The target was a DUF6950 domain-containing protein from Rhodobacterales, possibly just one domain of it. The site spanned several strands, neighboring loops and short stretches of helix, with a mix of hydrophobic and charged side chains.

Target sequence: MKPLYVMMHRWAATPFVWGESDCCLCLADWYNHVHGKDPAAHLRGQYCDALSCQRLCGWFSDPVTVIENCLETVGGRPLIDAPALGDVGVILIRSKDDDRPLPAGAIWLGDCWGCKGPTGATTINAQATRSLAVWGIGYEG

The starting design, an 80-residue minibinder: QKKSSDEEDFKAISEYVERINDDDVSDDSSFYSFFKAQFDELYIELIKEIKRSGNKKLFEKFRDFLKKYSNSPEIKKALQ

Structure prediction before any mutation:
């Protein structure tokens, strides 16, 4: 079983908990699996709700910069235009019942984006969203 | 990273929300309501902090912002 699908299964089996297993830290868990270094070591256990997350790092107001700063602690990764398998992105999502787009952290699964949710993981069709930023992670597996 | 103040949080959030509001994306996400709930959780907590601080001018600005960008019953209750 490919490591990326194992990671998505772990997301599905792990409850959402701020500061332990959330939309930011799940991306860092993936990076750590690929490279053996934790880009979010400085964030783990340091916040426990949305407001403390925002105050510590700015996740809700600038998730792109949060991911960039985290990656810089482990040597940095390039911003790229088109994702390869296992690359990390910030994507915009929208509901038919609400016209406000919202940002979400995601991993490129080859033909769709994988995202951490409240009771698991889901996929988002690439044609249904736009990326604000994509980082080349170097998984290519 | 430096912790932000209530005013810095409001400025950062409002500028970001206004910047992304115009993106043309299709309506296809089953997780949209989850992400919306995360933003609403932040808004409710920030309302509480601004009220506790006694900053009435900032509260009025945030209330006006929320009328435009959120209609959740929980936010309406928190603004009372």
């Amino acid at each position: 079983m490919k490591p990326l699908y194992v990671m998505m299964h772990r997301w599905a089996a792990t409850p959402f908990v701020w500061g332990e297993s959330d939309c930011c830290l799940c991306l860092a868990d993936w990076y750590n699996h690929v490279h053996g270094k934790d880009p979010a070591a400085h964030l783990r256990g340091q916040y426990c709700d949305a407001l403390s997350c925002q105050r510590l790092c700015g996740w809700f107001s600038d998730p792109v910069t949060v991911i960039e700063n985290c990656l810089e602690t482990v040597g940095g990764r390039p911003l790229i235009d088109a994702p390869a398998l296992g690359d990390v992105g910030v994507i915009l999502i929208r509901s038919k019942d609400d016209d406000r787009p919202l940002p979400a952290g995601a991993i490129w699964l080859g033909d769709c984006w994988g995202c951490k949710g409240p009771t698991g993981a889901t996929t988002i069709n690439a044609q249904a969203t736009r990326s604000l930023a994509v980082w080349g992670i170097g998984y290519e597996g | 990273q430096k912790k932000s103040s209530d005013e810095e949080d409001f400025k950062a959030i409002s500028e970001y929300v206004e910047r992304i509001n115009d993106d043309d994306v299709s309506d296809d996400s089953s997780f949209y309501s989850f992400f919306k709930a995360q933003f609403d959780e932040l808004y409710i907590e920030l309302i509480k902090e601004i009220k506790r601080s006694g900053n009435k001018k900032l509260f009025e600005k945030f209330r006006d912002f929320l009328k435009k960008y959120s209609n959740s019953p929980e936010i309406k209750k928190a603004l009372q």

All structures were modelled, and every statement about binding came from a prediction of the interface rather than a measurement. Each trial altered the best design so far, the incumbent, and was compared with it.

Trial 1 made F34M and K36A in the binder's second helix. The starting design had no reliable pose, so neither old residue had contacts to report. Predicted binding was improved, and the pair was carried forward. Met34 now lay against target Lys116, Gly117, Pro118 and Thr122, while Ala36 only grazed Arg100 and Leu102. A flexible methionine may have suited that surface, and removing a lysine near an arginine may have eased repulsion, but the effects could not be separated.

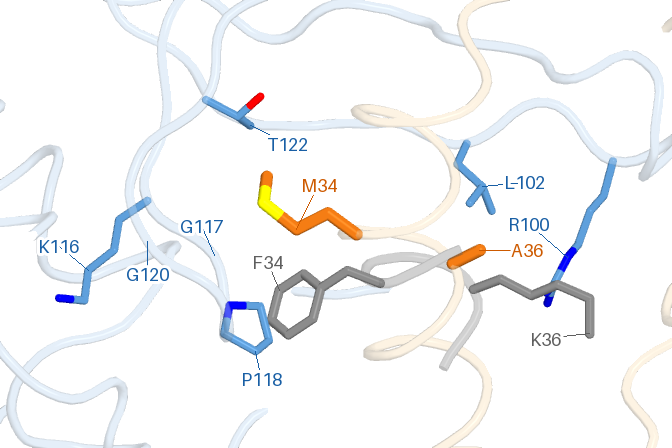
F34M and K36A near target Arg100, Leu102, Lys116 and Pro118, with old side chains gray, new ones orange and target residues blue. These views use one predicted model apiece and draw its polar contacts as dashes; some don't hold up in repeat predictions, and the text doesn't count them.

Trial 2 combined M34K with E45P. Met34 had covered the target's Pro118 patch, and Glu45 had touched Asp49 and Leu51, hydrogen-bonding to the latter's backbone. Computed binding went down sharply, so the incumbent stayed. The variant had no dependable pose. Either a positive charge beside target Lys116 or a proline within the helix could have been responsible.

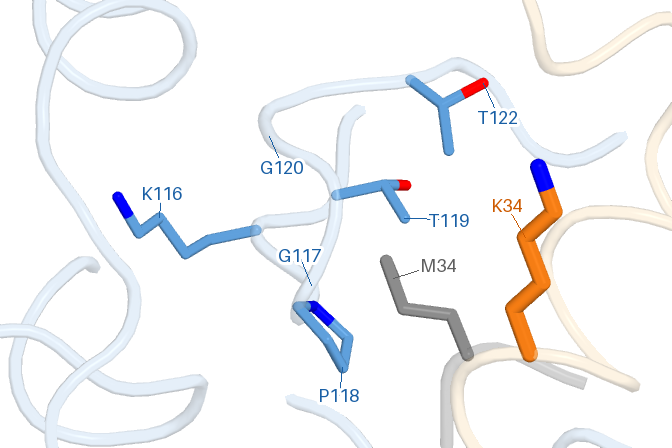
M34K beside target Lys116, Gly117, Pro118 and Thr122.

Trial 3 made two loop substitutions, V25G and N71T. Val25 had rested on target Leu92, Ile93 and Arg94, whereas Asn71 had only brushed Asp97. Predicted binding was essentially unchanged, and neither was kept. Gly25 just reached Arg94 and Ala128, Thr71 had no stable partner, and binder Asp27 lost its hold on Ser95 and Lys96. The contacts did not explain why these losses cost so little.

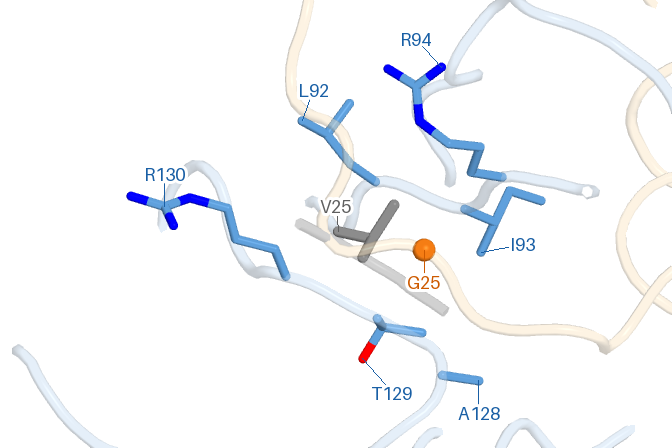
V25G beside target Leu92, Ile93, Arg94 and Ala128.

Trial 4 tested L42H in the second helix, where the leucine had nestled among target Ala50, Leu51, Gln54 and Phe60. The substitution was predicted to be severely damaging and was dropped. The binder could no longer be placed with confidence. A polar imidazole was probably a poor replacement in these mostly nonpolar surroundings.

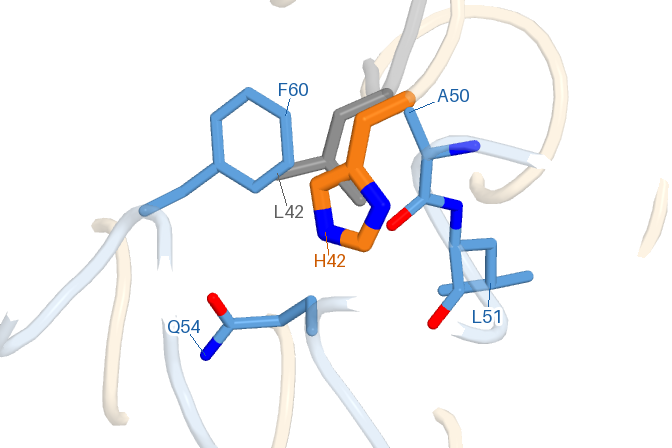
L42H, laid onto the earlier design's pose, among target Ala50, Leu51, Gln54 and Phe60.

Trial 5 introduced Q38M one helical turn away. Gln38 had touched target Trp18, Phe60 and Pro118. This was predicted to improve binding, giving a new incumbent. Met38 kept all three partners and added the target's Phe16 and Cys23. Replacing an amide with a nonpolar chain of similar length likely filled this aromatic pocket without burying polar groups.

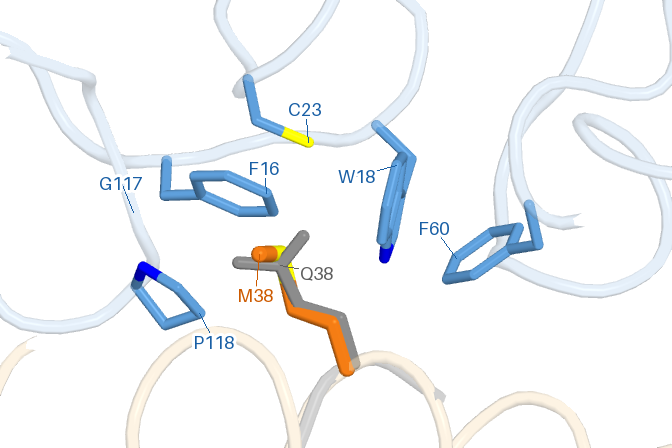
Q38M among target Phe16, Trp18, Cys23, Phe60 and Pro118.

Trial 6 made D23I in the loop after the first helix, where the aspartate had scarcely reached target Arg94. Computed binding went up, and the substitution was kept. Ile23 settled against Leu92 and Arg130, plausibly giving that target leucine a hydrophobic partner. The loop also rearranged: binder Val25 and Asp28 gained backbone hydrogen bonds to Arg94 while Asp22 lost one, so the benefit may have been partly indirect.

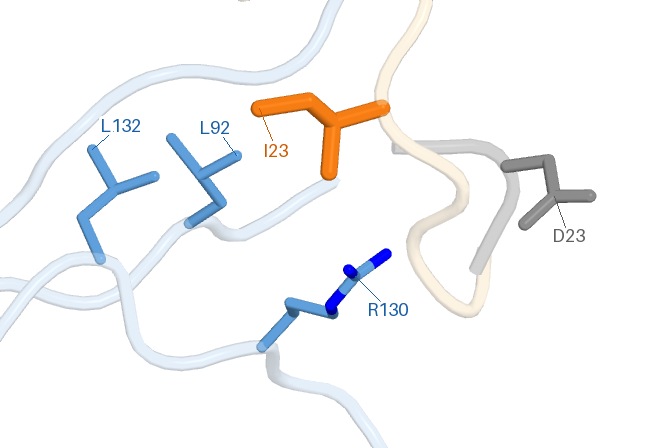
D23I near target Leu92, Arg130 and Leu132, with the old binder laid onto the new pose.

Trial 7 tried I13A in the first helix. Ile13 had made only glancing contact with target Gln54 and Ser61. Predicted binding was greatly reduced, and isoleucine stayed. No reliable pose remained, which such light contacts could not account for. The isoleucine may have supported the packing of the binder's own helices.

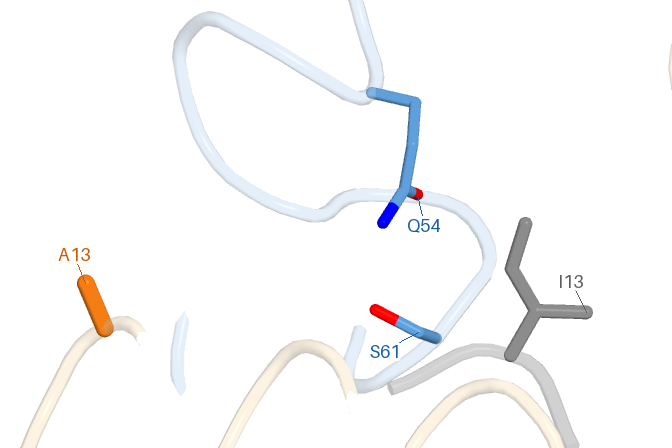
I13A, laid onto the earlier design's pose, near target Gln54 and Ser61.

Trial 8 paired S4D, near the N-terminus, with Y32H in the second helix. Ser4 had skimmed target Gln54 and Arg55. Tyr32 had lain against Ile93, Arg94, Ser95, Asp99, Arg100 and Leu102, with a hydrogen bond to the Arg100 backbone. The pair was expected to hurt badly and was discarded. Asp4 made no lasting contact. His32 retained the hydrogen bond and much of the packing, trading Asp99 and Arg100 for Asp98. Its smaller, more polar ring may have fitted less well, though the contacts hardly explained so large a drop and S4D could have contributed.

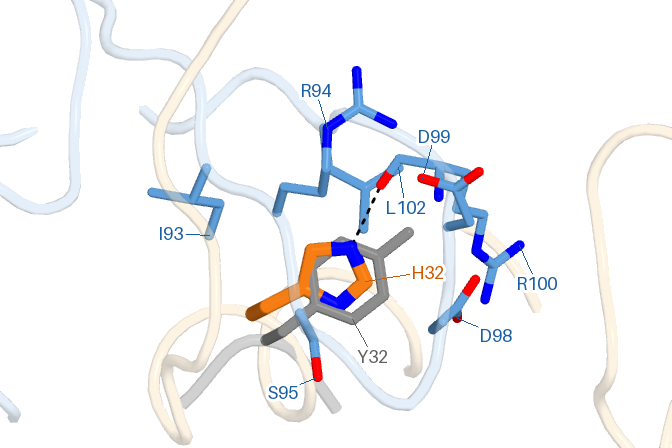
Y32H beside target Ile93, Arg94, Ser95, Arg100 and Leu102.

Trial 9 exchanged aromatics on two helices with Y16F and F39W. Binder Tyr16 had touched target Ser61, Asp62, Pro63 and Pro103, and Phe39 had touched Phe60, Leu102 and Pro103. The combination was predicted to be advantageous and became the incumbent. The binder's Phe16 gave up Asp62 and gained Leu132, while Trp39 kept the same partners. Losing a hydroxyl, gaining a broader ring, or both may have suited this largely hydrophobic patch.

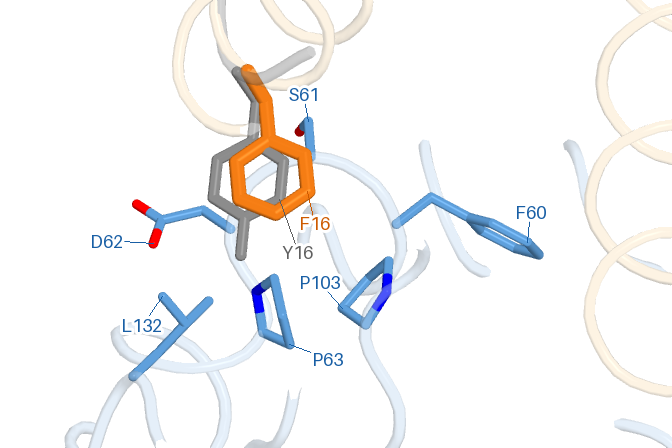
Y16F near target Ser61, Asp62, Pro63, Pro103 and Leu132.

Trial 10 combined I13Y with the reversion W39F. Ile13 now rested on target Gln54, and Trp39 on Phe60, Leu102 and Pro103. Computed binding went down steeply, so both were rejected. The complex had no trustworthy pose. Because earlier incumbents had docked with Phe39, the bulky Tyr13 was the stronger suspect, although it was not tested alone.

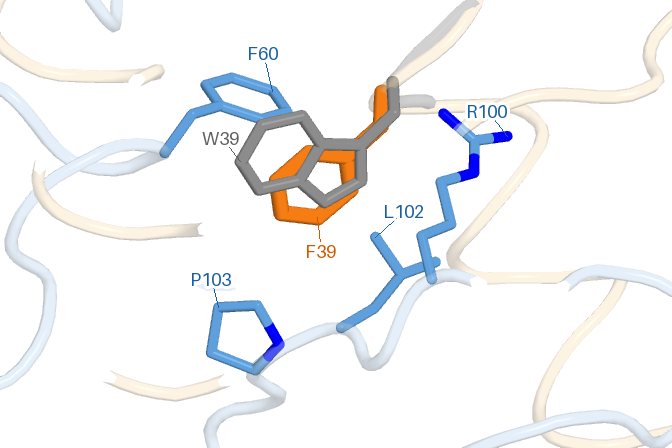
W39F beside target Phe60, Leu102 and Pro103.

Trial 11 made V25I and S29R in the loop between the first two helices. Val25 had contacted target Leu92, Ile93, Arg94, Pro101 and Thr129, while Ser29 had just reached Arg94 and Ser95. The pair was predicted to impair binding and was not kept. Ile25 lost Pro101 and Thr129 and picked up Arg130, and Arg29 remained peripheral. Crowding at position 25 or added positive charge near Arg94 might have explained it.

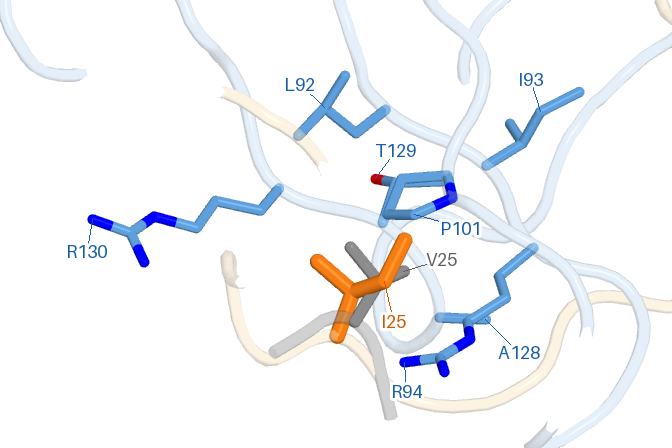
V25I among target Leu92, Ile93, Arg94, Pro101, Thr129 and Arg130.

Trial 12 tested M34L alone. The methionine had stretched across target Gly117, Pro118, Thr119 and Thr122. Predicted binding was reduced, leaving Met34 in place. Leu34 touched only Thr119, and new contacts from the binder's Gln1 evidently did not compensate. Hydrophobicity alone seemed insufficient here, as the shorter, branched leucine probably could not follow the surface.

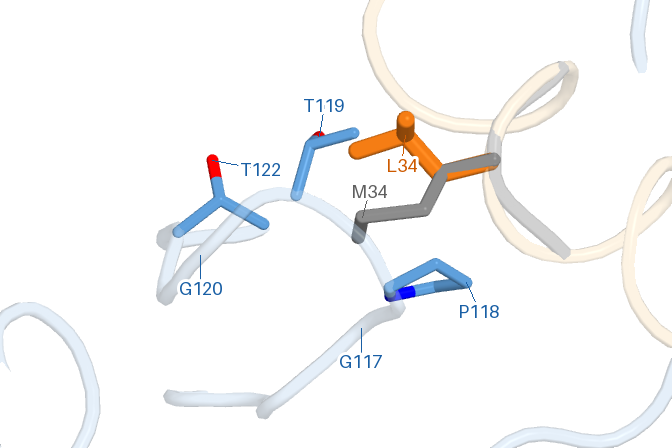
M34L beside target Gly117, Pro118, Thr119 and Thr122.

Trial 13 trimmed two side chains with N21A and S26G. Asn21, in the first helix, had brushed target Asp99, Arg100 and Pro101, and Ser26, in the following loop, had brushed Gln127. These were expected to help, and both were carried forward. Neither new residue made more than light contact, but binder Val25 regained a backbone hydrogen bond to Arg94 that had disappeared in trial 9, and Asp27 formed a salt bridge with the same arginine. Glycine's flexibility or alanine's helix preference may have let the loop settle.

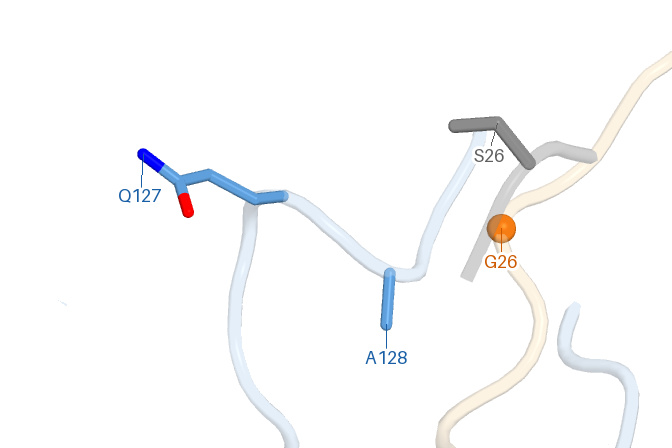
S26G near target Gln127 and Ala128.

Trial 14 made the loop substitutions S29D and S70V. Ser29 had lightly touched target Arg94 and Ser95, and Ser70 had had no consistent partner. They were predicted to be tolerated, with no clear gain, so the incumbent stood. Asp29 met Ser95 and hydrogen-bonded to the Lys96 backbone, while Val70 grazed Arg100. However, binder Asp27 lost its salt bridge to Arg94, so gains and losses may have cancelled.

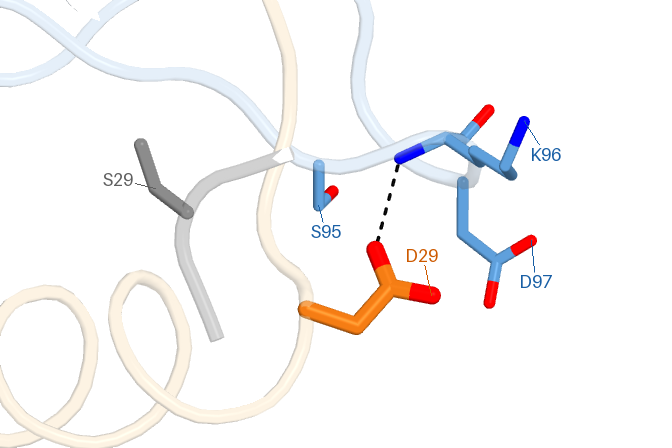
S29D near target Ser95, Lys96 and Asp97, with the old binder laid onto the new pose.

Trial 15 tried E41Q in the second helix. Glu41 had rested on target Ala50 and hydrogen-bonded to its backbone and to Trp18. Computed binding stayed about level, and glutamate was retained. Gln41 lost both hydrogen bonds and only skimmed Ala50. Those bonds perhaps did little more than repay the cost of taking a carboxylate out of water.

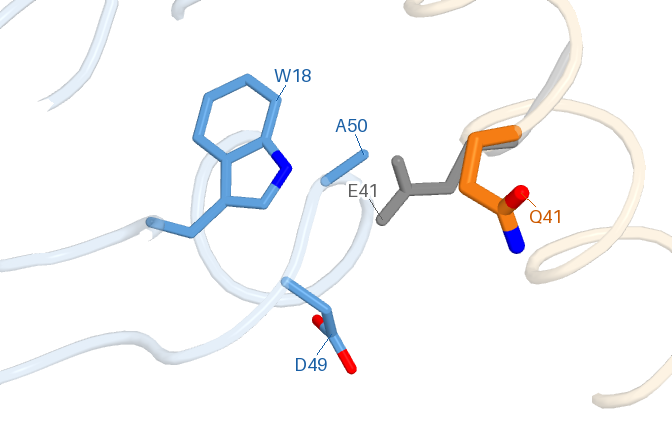
E41Q beside target Trp18, Asp49 and Ala50.

Trial 16 enlarged two helical residues with A12L and L42Y. Ala12 had been at the fringe of target Gln54 and Ser61, and Leu42 had sat among Ala50, Leu51, Gln54 and Phe60. Predicted binding was reduced, and the pair was dropped. Both new residues kept the same neighbors, but the binder's Ile13 shifted from Gln54 to Phe60, its Phe16 lost Leu132, and its Asp24 lost a backbone hydrogen bond to Arg130. Extra bulk at either position may have nudged the binder out of place.

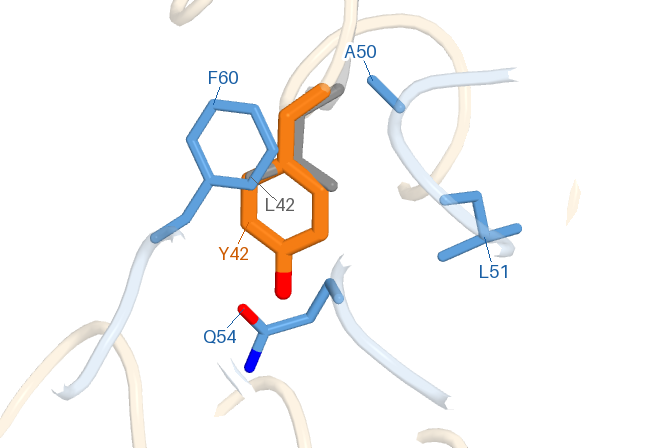
L42Y among target Ala50, Leu51, Gln54 and Phe60.

The overall best was therefore the design from trial 13, carrying Y16F, N21A, D23I, S26G, F34M, K36A, Q38M and F39W. Its predicted binding was greatly improved over the start, with a confidently modelled interface.

Final sequence: QKKSSDEEDFKAISEFVERIADIDVGDDSSFYSMFAAMWDELYIELIKEIKRSGNKKLFEKFRDFLKKYSNSPEIKKALQ

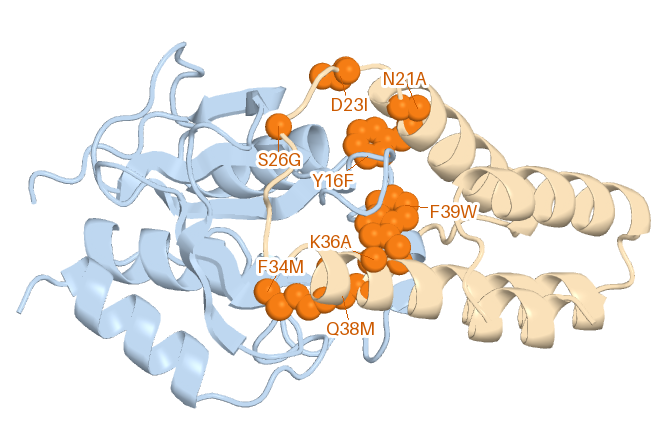
The final complex, with the target pale blue, the binder pale orange and side chains that differ from the start as orange spheres.

Overall, the predictions favored a hydrophobic face on the binder's second helix. It carried Met34 across the target's Gly117 to Thr119 stretch, Met38 in the pocket around Trp18 and Phe60, and Leu42 against Ala50, Leu51 and Phe60. Aromatics completed that face, with Tyr32 along the target's Arg94 to Leu102 loop, Phe35 on Ile93 and Trp39 on Leu102 and Pro103, though none was substituted alone.

Elsewhere on the binder, the predictions favored isoleucine at 13, phenylalanine at 16 near target Pro63 and Pro103, and isoleucine at 23 on Leu92, with small residues at 21, 26 and 36 that were only tested in pairs. Binder Asp6 and Asp9 formed salt bridges with target Arg55, and Asp27 with Arg94, but their value went untested. Position 41 did not appear to need its charge.

The clearest things to avoid were alanine at binder position 13, histidine at 42 and leucine at 34. Paired trials also cautioned, less firmly, against bulky residues at 12, 13 and 42, positive charge at 29 or 34, histidine at 32 and proline at 45.